Interviewer: The target is a jacalin-type lectin domain-containing protein.

Target sequence: MPQVEDGPYGGFGGSYYNAENGQRKIKRIDAWGRSWDGYDVVNGLQFTWDDGYQGPLVGHKNPNIYRPFEFDRDEIITSMTIRAGDNVGYVDGIEFDTNQNRHYEVGGKGGKANVLRGRLLGNGEWTRAEGRDPIHGAGEVLDNIKVFFNT

Starting minibinder sequence: VRTDEERRAEALRYINAVGAVLVLAYRRLLRRVKREGGRNAERAARIQAYLIRGFARRNALDERLHREGEITDKEIRWLKRMLPQLRRLARELQ

Every structure and every change in binding here is a prediction, not a measurement.

Does the binder's E63D variant outperform the starting design, our baseline?

Designer: No, they are predicted to bind about alike, so the baseline stays. Binder E63, on helix 2, rests against target Y16 near the similarly charged E130. The shorter aspartate leaves both and forms a salt bridge with target R132. The lost packing may offset the better charge pairing.

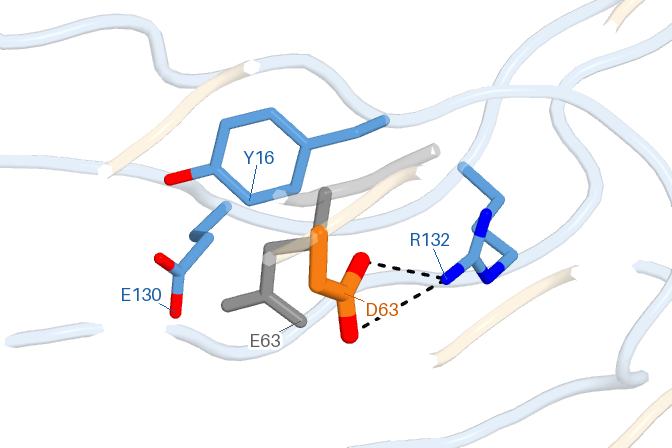
E63D with target Y16, E130 and R132, showing the old side chain in gray, the new in orange and the target residues in blue. Each close-up shows one of several predicted models, with close polar atoms joined by dashes; the text counts only contacts that most of the models share.

Interviewer: How would A20V with D62A change engagement with the target?

Designer: Predicted engagement weakens greatly, and the variant has no reliable pose. In the baseline, A20 on helix 1 only grazes target I135, while D62 on helix 2 touches target S15, hydrogen-bonds to the Y16 backbone and pairs with R132. Alanine cannot make those polar contacts, though either edit could be responsible.

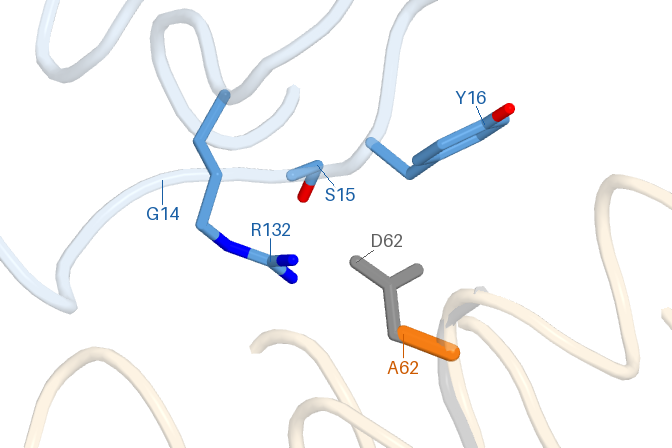
D62A overlaid on the baseline pose, with target G14, S15, Y16 and R132.

Interviewer: Does a variant with G19N and E63Y bind less or more avidly?

Designer: Less avidly, by prediction. Binder G19 on helix 1 scarcely reaches target I135, whereas asparagine meets target G13 and hydrogen-bonds to the G14 backbone. Tyrosine keeps the contact with target Y16, and binder R67 gains a salt bridge to target E20. But binder F55 leaves target V88, and binder N59 and D62 lose their bonds to target R132. Those losses may outweigh the gains.

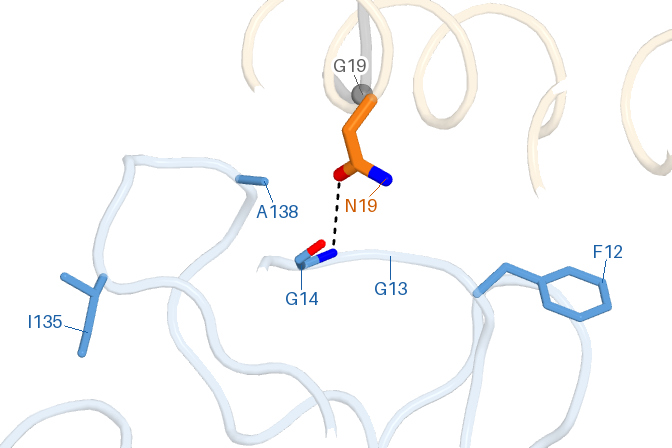
G19N with target F12, G13, G14, I135 and A138.

Interviewer: If R58W and E63F went in, would the complex be more or less stable?

Designer: Far less stable in the prediction, with no dependable placement. Baseline R58, on helix 2, hydrogen-bonds to the backbone of target G14, and binder E63 lies against target Y16. Bulky rings may fit poorly here, but their effects cannot be separated.

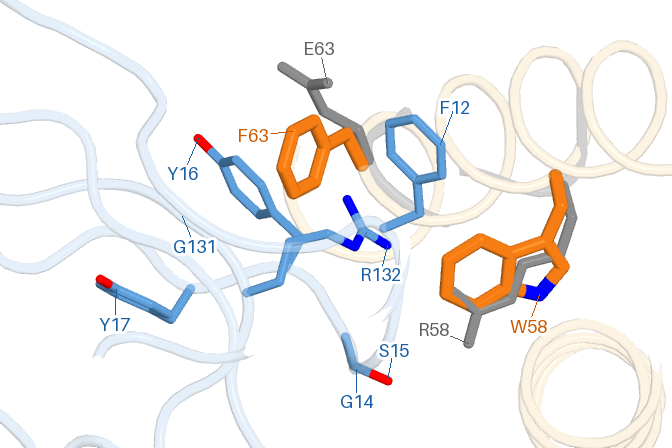
R58W and E63F overlaid on the baseline pose, with target residues including G14, Y16 and R132.

Interviewer: Does E63R outperform the baseline?

Designer: Yes, it is predicted to bind better and becomes the baseline. Arginine still lies against target Y16 but forms a salt bridge with E130, on a target strand. Turning repulsion into attraction probably helps, despite the nearby positive charge of target R128. Binder R67 also pairs with target E20. Meanwhile, target R132 loses its bonds to binder N59 and D62, along with its unfavorable closeness to binder R58.

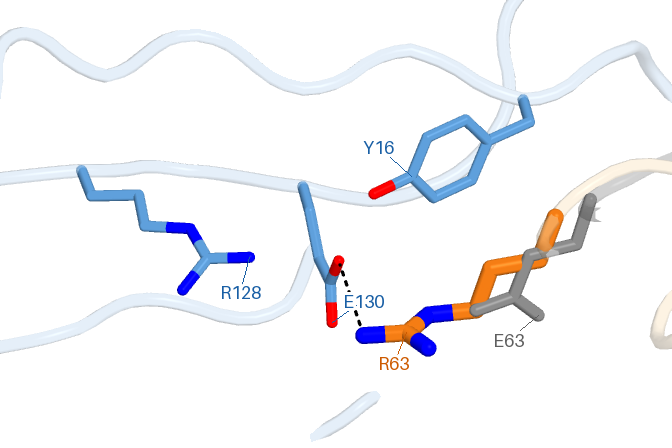
E63R with target Y16, R128 and E130.

Interviewer: How would R58Y with D62A change engagement?

Designer: It sharply weakens modelled engagement, leaving the pose uncertain. Binder R58 hydrogen-bonds to target S15 and the G14 backbone, and binder D62 to the target's Y16 backbone. Replacing both plausibly loosens the hold on that stretch.

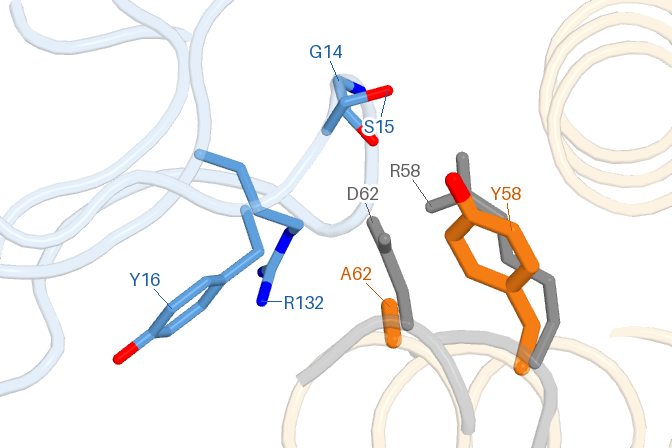
R58Y and D62A overlaid on the baseline pose, with target G14, S15, Y16 and R132.

Interviewer: With D4E and L30E, does the binder hold on less or more avidly?

Designer: More avidly, as computed, so both edits carry forward. These helix 1 positions make no consistent contact with the target before or after. The contacts therefore don't explain the gain, and neither edit can take sole credit.

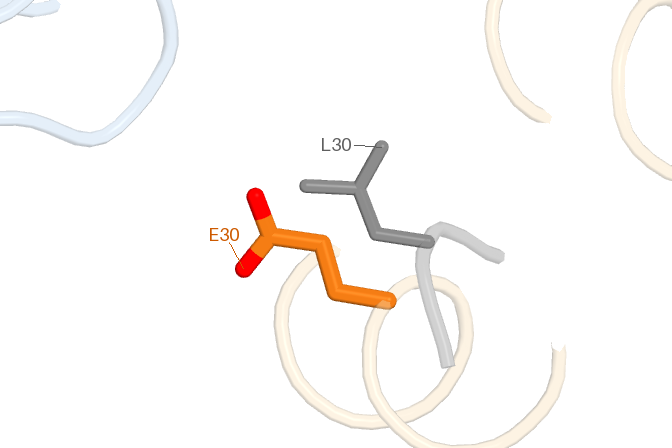
L30E, with no target residue close enough to draw.

Interviewer: Would V23E make the complex more or less stable?

Designer: Much less stable, by prediction, with no trustworthy pose. Binder V23 on helix 1 sits against V88 in a target loop. Glutamate puts a charge into that nonpolar contact, where shedding its surrounding water is probably costly.

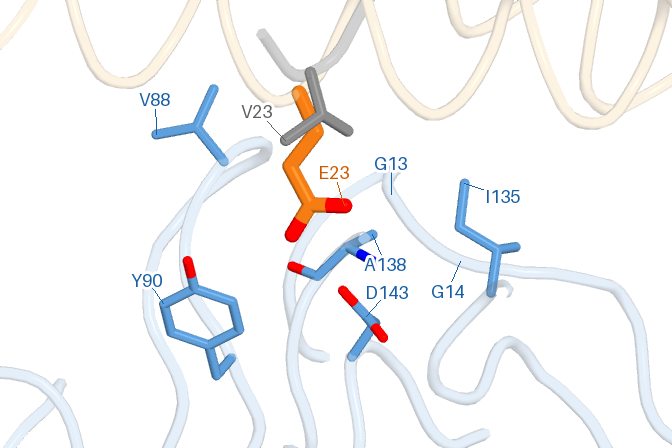
V23E with target residues including V88, Y90, I135 and D143.

Interviewer: Does A20L with Y26F outperform the baseline?

Designer: Yes, predicted binding improves, and both edits join the baseline. Leucine packs against target I135, which alanine only brushes. Further along helix 1, phenylalanine keeps tyrosine's contacts with target N87 and V88 without the hydroxyl, and binder R27 gains contact with V88. Better nonpolar packing on these loops is a likely reason, though this round isolates neither edit.

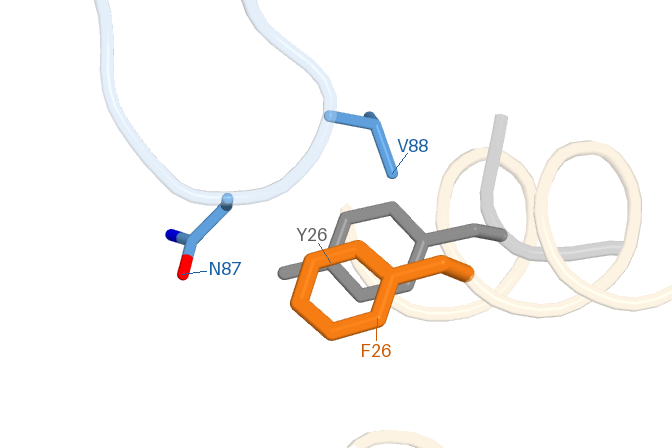
Y26F with target N87 and V88.

Interviewer: What would F55L with R63K do to engagement?

Designer: It weakens predicted engagement severely. Binder F55 on helix 2 spans target F12 and V88, but leucine reaches only F12. Lysine stays against target Y16 yet loses the E130 salt bridge, so positive charge alone may not suffice. Binder I52 also loses target F12. New contacts, from binder V23 to target V88 and binder N59 to target R132, apparently cannot compensate.

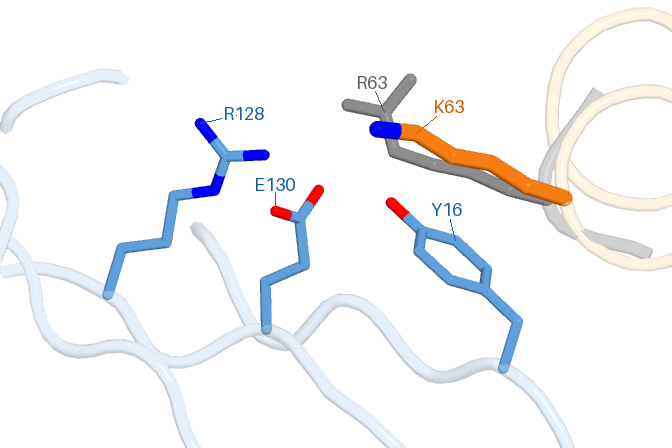
R63K with target Y16, R128 and E130.

Interviewer: Does R58Y with R63F bind less or more avidly?

Designer: Far less avidly in the prediction, and its placement is unresolved. The edits remove the arginines that bond to the target's G14 backbone and E130. Phenylalanine cannot form that salt bridge, which may account for part of the loss.

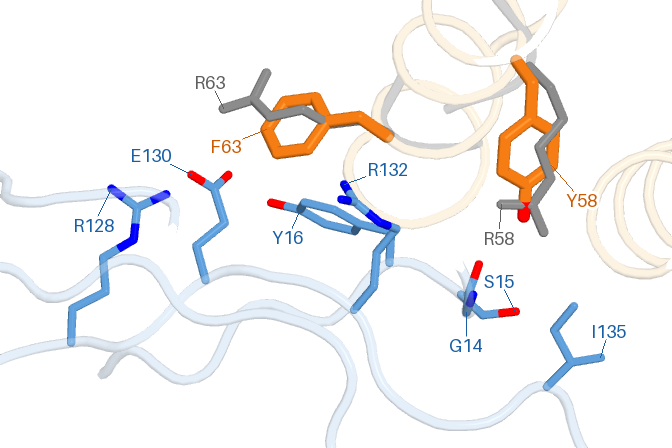
R58Y and R63F overlaid on the baseline pose, with target residues including G14, Y16 and E130.

Interviewer: If R27Y and R58K went in, would the complex be more or less stable?

Designer: It is expected to be much less stable, and no clear pose emerges. Binder R27 on helix 1 lies along target V88 and hydrogen-bonds to Y90, while binder R58 bonds to the target's G14 backbone. Arginine's reach and branched hydrogen-bonding tip may matter at either position.

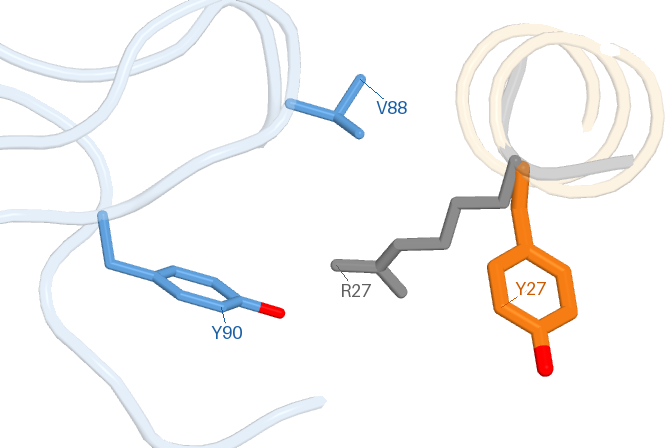
R27Y overlaid on the baseline pose, with target V88 and Y90.

Interviewer: Does F55Y with R67M outperform the baseline?

Designer: No, its predicted binding falls far short, without a reliable pose. Tyrosine adds a polar hydroxyl where binder F55 meets the nonpolar target residues F12 and V88. Binder R67 on helix 2 touches target Y16 and forms a salt bridge with E20, which methionine cannot replace. Either change could hurt.

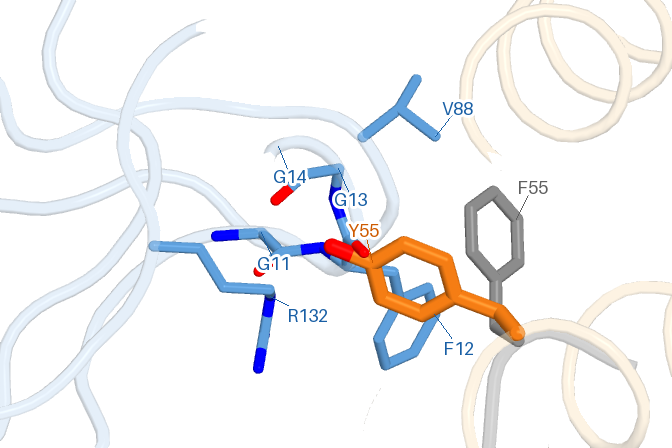
F55Y overlaid on the baseline pose, with target residues including F12 and V88.

Interviewer: How would L20K with F55Y change engagement?

Designer: Computed engagement drops steeply, and the pose is again uncertain. Lysine brings a charge to where binder L20 meets target I135, and tyrosine brings its hydroxyl toward target F12 and V88. Both rounds cast suspicion on F55Y, but neither tests it alone.

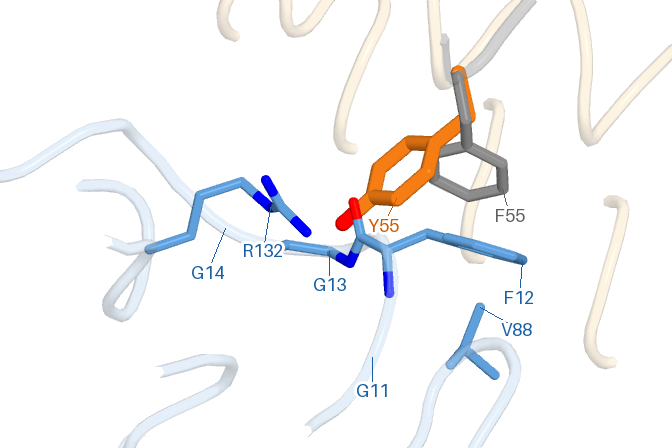
F55Y placed on the baseline pose, with target residues including F12, G13, V88 and R132.

Interviewer: Does R58M with R63A bind less or more avidly?

Designer: Much less avidly, as modelled, with no convincing placement. Methionine's side chain cannot donate the hydrogen bond to target G14, and alanine has neither the length to cover target Y16 nor the charge to pair with E130. Both losses may contribute.

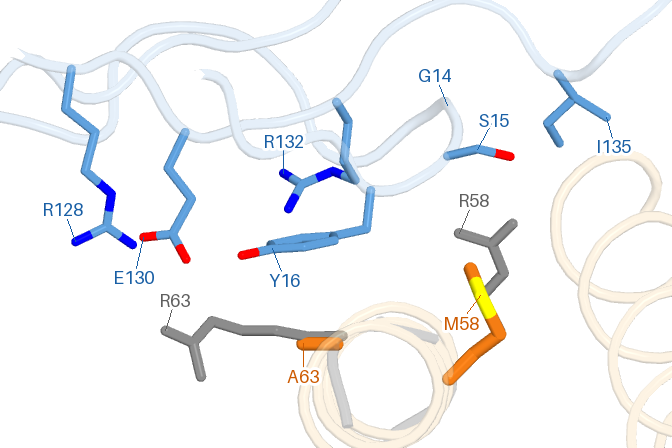
R58M and R63A overlaid on the baseline pose, with target residues including G14, Y16 and E130.

Interviewer: Which design is best overall?

Designer: The one carrying D4E, A20L, Y26F, L30E and E63R. It is predicted to bind far better than the start, with a confidently modelled interface.

Final sequence: VRTEEERRAEALRYINAVGLVLVLAFRRLERRVKREGGRNAERAARIQAYLIRGFARRNALDRRLHREGEITDKEIRWLKRMLPQLRRLARELQ

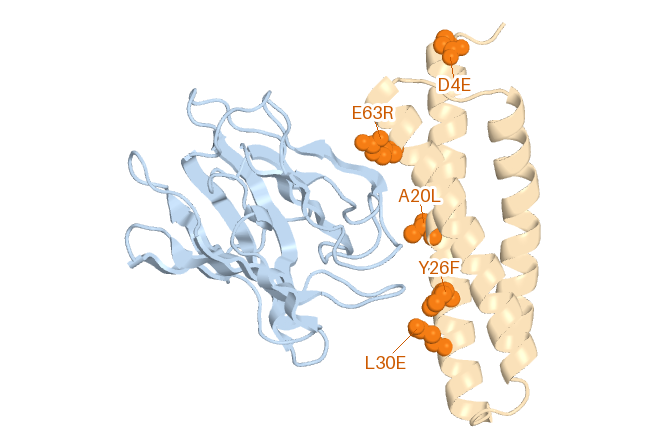
The final complex, with the target pale blue, the binder pale orange and side chains that differ from the start as orange spheres.

Interviewer: What does this target want from a binder?

Designer: The predictions favor nonpolar side chains against its loops: binder L20 on target I135, binder F26 on target N87 and V88, and binder I52 and F55 on target F12, with F55 also reaching V88.

They favor hydrogen bonding alongside that packing. Binder R58, N59 and D62 bond to the target backbone at G14, F12 and Y16 respectively, while binder N16 and R27 bond to target S15 and Y90. Binder R63, H66 and R67 gather on target Y16, with the arginines pairing with target E130 and E20. Arginine at 63 has the clearest support, since it improves predicted binding on its own.

The predictions argue against glutamate at binder position 23. From paired edits only, they also discourage lysine at 20, alanine at 62, and replacing R27, F55, R58, R63 or R67, even with a similar side chain at 55, 58 or 63.